Fitting a nanobody to an autophagy-related protein from Steinernema

How do you hold on to a protein surface where greasy side chains lie right beside charged and polar ones? Covering the greasy parts releases water, which is usually favorable, but any polar group buried along the way needs a new partner. That is the problem posed by our site, a patch of helix, strand and loop on an autophagy-related protein from Steinernema.

Here is the target: MLGPYPKRAMYKKSFQESRNFADRRVQFQRVQQSNPDKVPVIIERYAGETALPEMDSCQFLVHADTTLSQLIYLVRVRLQLTPSQALMLYVNNAMVSSSTTIRRVQRDFANEDGFVYITYASQSAFG

And here is the starting binder, a nanobody of 123 residues: QVQLQESGGGLVQAGGSLRLSCAASGRTYILLAMGWFRQAPGKEREFVTAINVISGDTNYADSVKGRFTISRDNAKNTAYLQMNSLKPEDTAVYYCAGSNRERFNSASEIDYWGQGTQVTVSS

Here is the predicted structure of the unmutated complex.
């Protein structure tokens, strides 16, 4: 089992790795136009993470007034984490105050393609 | 912990409308879904509707689809139930419900209950 199929079976490409910029930009524009009160967000596991599982989907539409605290809790629930398991969210490889709304995150941290990219990990990452 | 406070119940003639509100307070970031159950005399609490507080996705009991609409003001942590085309069969105590789960359709999935508000629909 060699070639493209075995490579997919051995690892999962990120949202950015599986789509070129033009396609991501078009996808963002369509989703945002259809959902003016929401923010398109990509939430993915840190590539170096060894303790936390991947979620089934990385694409989220989030009400603009949602806080990072609420997103942290959503991810904990989806991963079925116990209270003792650590979880951290990073926006563009940096920690942002958990009281920050996703509207503000989009304004300040959106990628050039328009999406907000969030990475989760069980330990300090990017530093 | 989360506290839920309902308001908006009352008496209305069949065919009329009412709007219920439910304000959440406390550790509201752990609420992933809010909604409503109702209980008529001599019956068990039954699911009416729910909304995911992050995505806005909704679900409804078949008996209320097309007549009831749930919505949420995320800034106020408040859910609303617009009840239109009310029937005498809608008469019940309506309970606001909150869950740490992303959705629900059964009372066993509920983590927080309001005190209830009476809705009475006269013929």
């Amino acid at each position: 089992m060699l070639g493209p199929y075995p490579k997919r079976a051995m690892y999962k490409k990120s949202f950015q790795e599986s789509r070129n910029f033009a396609d991501r930009r078009v996808q963002f524009q369509r989703v945002q136009q259809s959902n003016p009160d929401k923010v398109p967000v990509i939430i993915e596991r840190y590539a170096g993470e060894t303790a936390l599982p991947e979620m089934d989907s990385c694409q989220f539409l989030v009400h603009a007034d949602t806080t990072l605290s609420q997103l942290i809790y959503l991810v904990r629930v989806r991963l079925q984490l116990t209270p003792s398991q650590a979880l951290m969210l990073y926006v563009n490889n940096a920690m942002v105050s958990s009281s920050t709304t996703i509207r503000r995150v989009q304004r300040d941290f959106a990628n050039e393609d328009g999406f907000v990219y969030i990475t989760y990990a069980s330990q300090s990452a990017f530093g | 912990q989360v506290q839920l406070q309902e308001s908006g119940g009352g008496l209305v003639q069949a065919g009329g409308s009412l709007r219920l509100s439910c304000a959440a307070s406390g550790r509201t970031y752990i609420l992933l879904a809010m909604g409503w159950f109702r209980q008529a005399p001599g019956k068990e609490r039954e699911f009416v509707t729910a909304i995911n507080v992050i995505s806005g996705d909704t679900n409804y009991a078949d008996s209320v689809k097309g007549r009831f609409t749930i919505s949420r003001d995320n800034a106020k942590n408040t859910a609303y139930l617009q009840m239109n085309s009310l029937k005498p069969e809608d008469t019940a105590v309506y309970y606001c419900a909150g869950s740490n789960r992303e959705r629900f359709n059964s009372a066993s999935e509920i983590d927080y209950w309001g005190q209830g508000t009476q809705v009475t629909v006269s013929s």

All the structures and binding effects we will discuss come from computer modelling, with nothing measured at the bench. Residues are numbered sequentially along each chain, not by an antibody scheme.

At the outset, the binder's first recognition loop, CDR1, lies against the target's helical face, with Y29 on S69, I30 on Y73, and L32 across Y73, L74 and V77. In CDR2, I54 and S55 meet the neighboring strands and loop. From CDR3, N100 touches the target's Y73, and E102 reaches its L74 and R78. Each step mutates the best design so far, which I will call the working design, and is compared with it.

We begin with I54M, and the modelled interface deteriorates. The binder's isoleucine nestles among the target's V62, T66, Q70 and L74, while its backbone hydrogen-bonds to the backbone of H63. With methionine, no reliable binding position emerges. Both residues are hydrophobic, so shape may be the issue: a compact, branched side chain has become a long, flexible one.

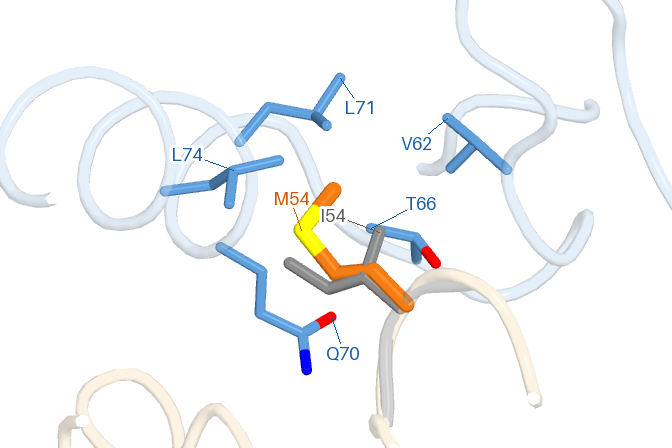
I54M overlaid on the earlier pose near the target's V62, T66, Q70 and L74, with the old side chain gray, the new one orange and target residues blue. Only one of the repeated predictions is pictured each time, with dashes for its possible hydrogen bonds; the text follows the consensus of the predictions, so the two can differ.

Next comes I54F, which also makes the modelled interface deteriorate, again leaving the binder's placement uncertain. A rigid, flat ring may fit poorly between the target's V62 and L74, and could disturb the backbone pairing with H63. Together, these steps suggest that greasiness alone is not enough here. We keep isoleucine.

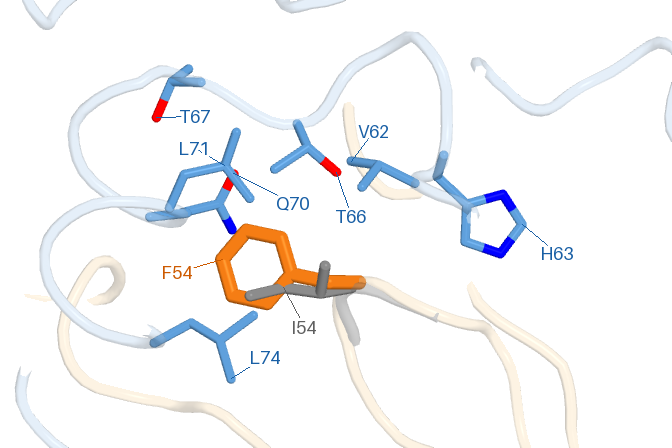
I54F overlaid on the earlier pose, with target residues including V62, H63, Q70 and L74.

With S55R+E102M, the modelled interface deteriorates. The binder's S55 makes a backbone hydrogen bond to the target's K38, and E102 lies against L74 while forming a salt bridge with R78. The variant has no dependable pose. Arginine might be repelled by the lysine, and methionine cannot form the salt bridge, but we cannot divide the blame.

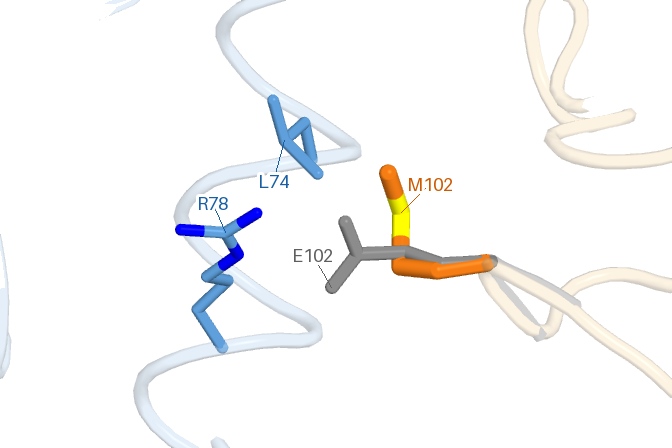
The E102M mutation overlaid on the earlier pose, beside the target's L74 and R78.

Now take G56L in CDR2. The modelled interface improves. Glycine has no side chain and makes no lasting contact, whereas leucine rests against the target's H63. The likely benefit is extra covered surface, right beside the existing backbone pairing. G56L goes into the working design.

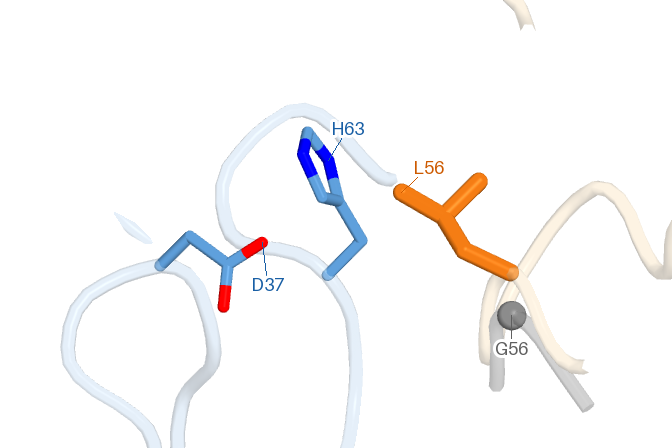
G56L, shown with the target's D37 and H63.

S55E+N100E makes the modelled interface deteriorate sharply. Beforehand, the binder's S55 bonds to the target's K38 through backbone, and N100 touches Y73; afterwards, the complex cannot be placed with any certainty. You might expect glutamate to welcome a nearby lysine, but a charge needs the right geometry to repay the cost of shedding water. Either mutation could be responsible.

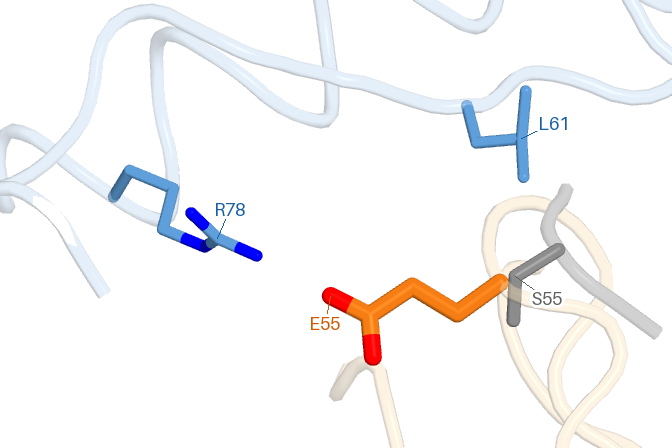
The S55E mutation overlaid on the earlier pose, with the target's L61 and R78.

We turn to CDR1 with Y29L, and the modelled interface deteriorates badly. In the working design, this tyrosine lies along the target's S69 and Q70. The leucine variant finds no well-defined pose. In this setting, the broad ring may provide support that a smaller side chain does not.

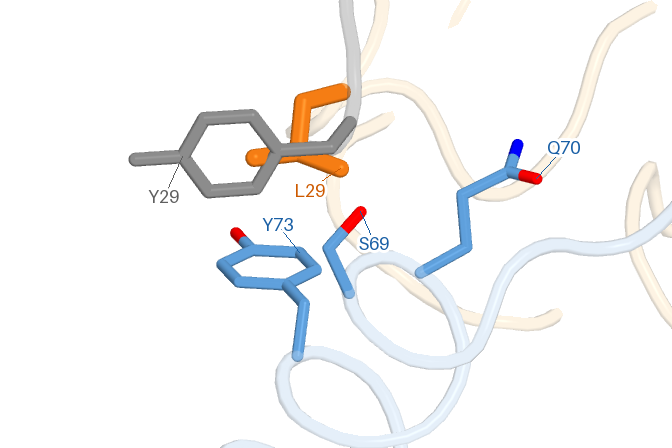
Y29L, shown with the target's S69, Q70 and Y73.

For L32Y+E102D, the result is a large deterioration of the modelled interface. The binder's L32 sits on the hydrophobic patch formed by the target's Y73, L74 and V77, and E102 spans L74 and R78. With no trustworthy pose for the variant, we can only suggest that tyrosine crowds the patch, that aspartate is too short, or both.

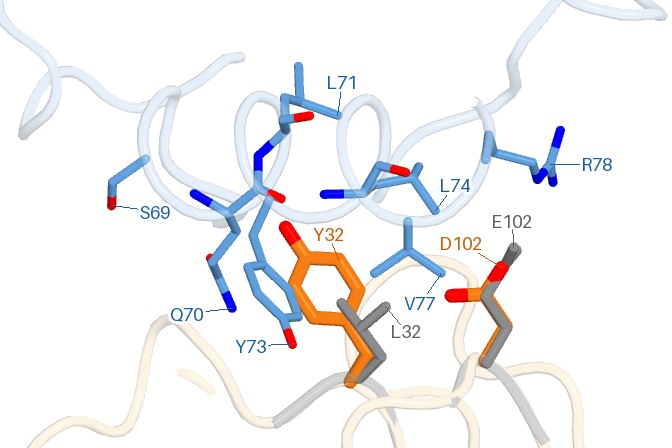
L32Y+E102D overlaid on the earlier pose, with target residues including Y73, L74, V77 and R78.

With I30M, the modelled interface improves. Methionine touches the target's Y73 just as isoleucine did, and the binder's Y29 now reaches that ring too. A flexible, sulfur-containing chain often sits well on an aromatic ring, and it may let the loop settle more closely. We carry I30M forward.

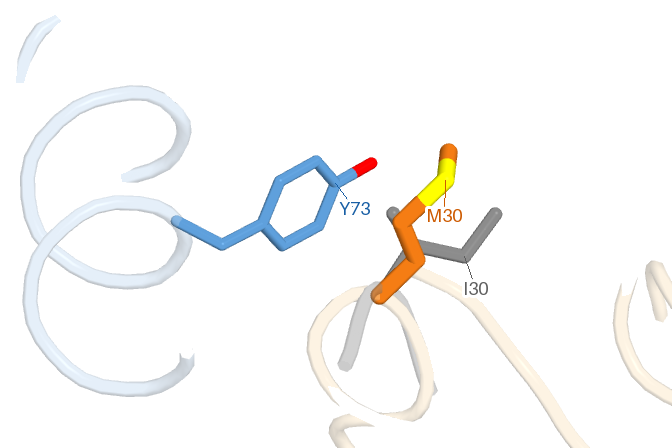
I30M beside the target's Y73.

Y29L comes up again, now alongside M30, and the modelled interface deteriorates severely. The binder's tyrosine had been touching the target's S69, Q70 and Y73, and without it the pose is again unresolved. Methionine next door evidently does not make leucine acceptable, so Y29 stays for this step.

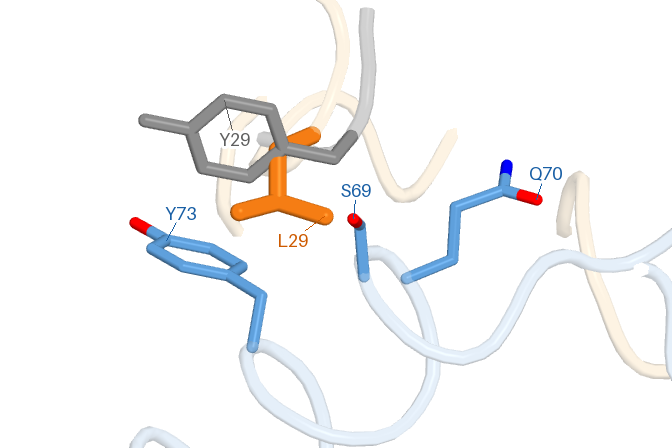
Y29L overlaid on the earlier pose, near the target's S69, Q70 and Y73.

Then we have M30R+S55T, and the modelled interface deteriorates greatly. Yet arginine still lies against the target's Y73, and threonine keeps the backbone hydrogen bond to K38. The contacts do not explain the loss. A partly buried charge or a crowded methyl group is conceivable, but neither mutation is tested alone.

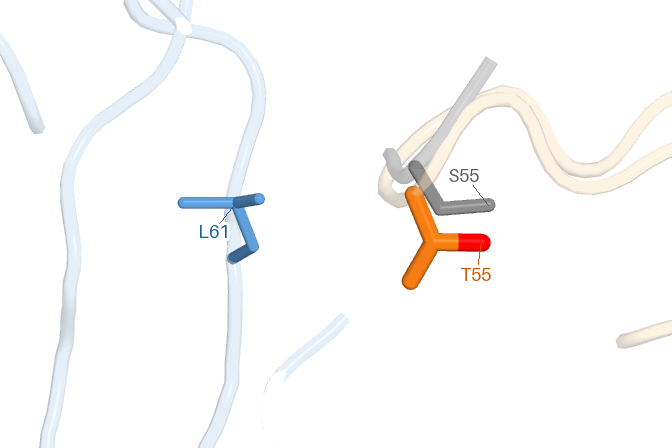
The S55T mutation, shown with the target's L61.

L56Y brings an improvement in the modelled interface. Tyrosine rests on the target's H63 as leucine did, but offers a ring to a ring, and the surroundings rearrange. The binder's I54 gains a backbone hydrogen bond to the target's T66, and its D57 gains a salt bridge with K38. The binder's framework residue N74 leaves H63 and hydrogen-bonds to the backbone of the target's D65, while Y29 loses touch with Q70. The gain may therefore reflect a better seating of the whole loop. Y56 joins the working design.

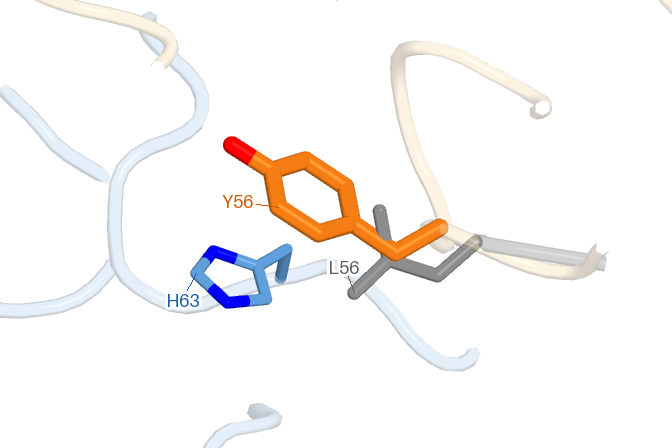
L56Y beside the target's H63.

After N100K, the modelled interface is essentially unchanged. By now the binder's asparagine only grazes the target's Y73 and V77, and lysine does the same. This position probably lies at the rim, where a charge can stay in water. The working design keeps N100.

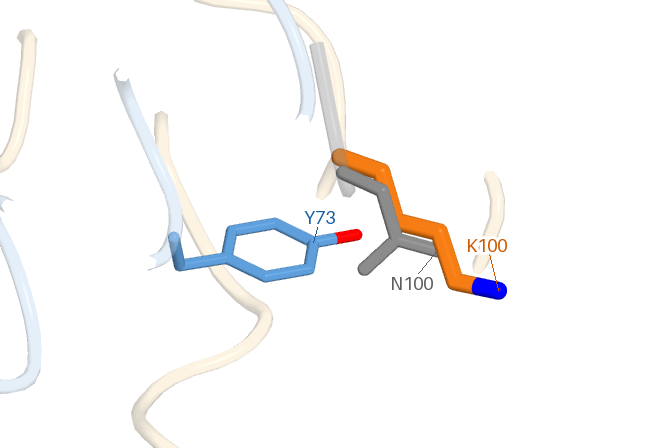
N100K, shown with the target's Y73.

Now consider Y29L+V53L: the modelled interface improves. The binder's Y29 had been leaning on the target's Y73, and L29 lies against S69 and Q70 instead. At position 53, leucine only brushes the target's T66 and Q70, as valine did. Why is Y29L acceptable now, after two large losses? It arrives with V53L, and Y56 has since shifted the contacts, including those of Y29. Either could matter, so neither new mutation can claim the gain alone. Both are carried forward.

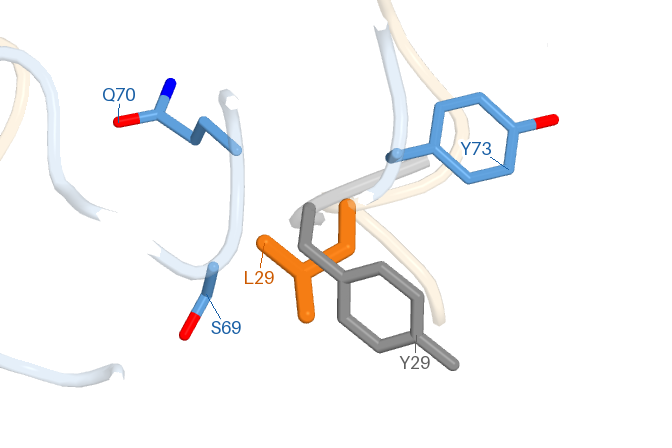
The Y29L mutation, shown with the target's S69, Q70 and Y73.

L32E causes a steep deterioration in the modelled interface. The binder's leucine covers the target's Y73, L74 and V77, and the glutamate variant has no credible pose. Pressing a carboxylate onto this greasy patch would probably strip away its water without supplying a partner. We keep leucine.

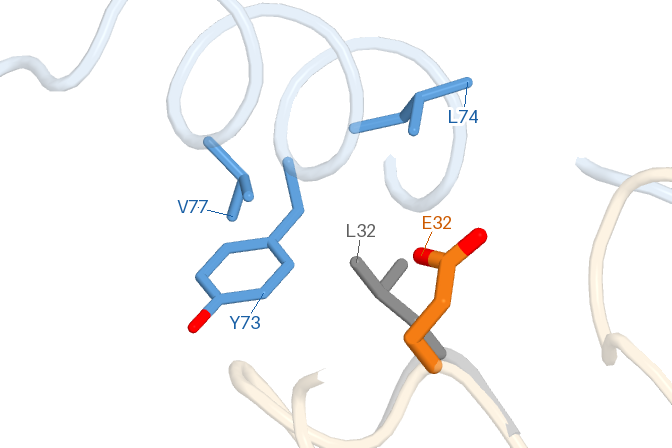
L32E overlaid on the earlier pose, facing the target's Y73, L74 and V77.

With E102D on its own, the modelled interface deteriorates markedly. Aspartate keeps the salt bridge with the target's R78 but loses the contact with L74. Glutamate's extra methylene seems to let it serve both, so matching the charge is not sufficient. This also means that the earlier loss with L32Y+E102D need not have come from the tyrosine.

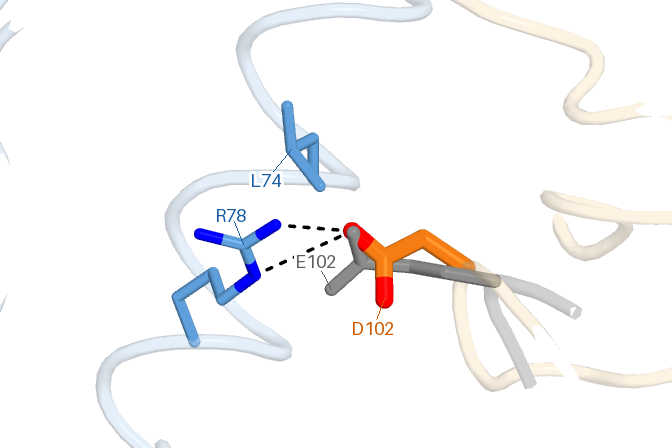
E102D, shown with the target's L74 and R78.

The best design overall thus carries Y29L+I30M+V53L+G56Y, and its modelled interface is greatly improved over the start, with a well-defined predicted pose.

Here is its sequence: QVQLQESGGGLVQAGGSLRLSCAASGRTLMLLAMGWFRQAPGKEREFVTAINLISYDTNYADSVKGRFTISRDNAKNTAYLQMNSLKPEDTAVYYCAGSNRERFNSASEIDYWGQGTQVTVSS

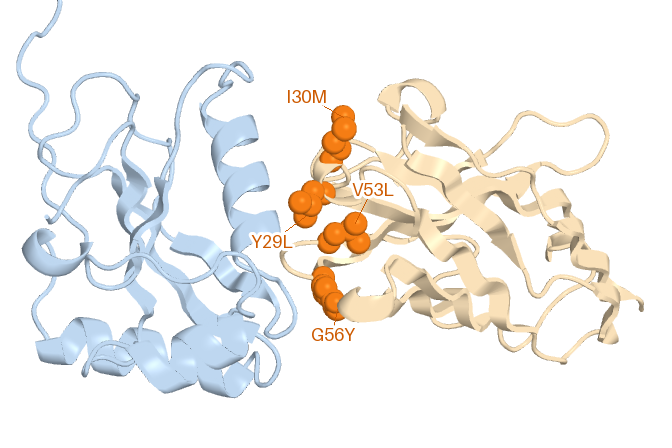
The whole final complex, with the target pale blue, the binder pale orange and the side chains that differ from the start as orange spheres.

So what does this target want from a binder? On the helical face, the predictions favor leucine at binder position 32 over the target's Y73, L74 and V77, and methionine at 30 against Y73. At 102 they favor glutamate, long enough to lie across L74 while pairing with R78. On the strand side, they favor a compact, branched isoleucine at 54, with backbone bonds to the target's H63 and T66, and tyrosine at 56 against H63. The binder's S55 and D57 engage K38, and its N74 hydrogen-bonds to the target's D65 backbone and Q70.

The predictions argue against methionine or phenylalanine at 54, a negative charge at 32, and a shorter acid at 102. Serine is the cautious choice at 55, although its replacements were only tried in pairs, while position 100 tolerates lysine without gain. And position 29 depends on its company: leucine is favored there only in the design that also has L53 and Y56.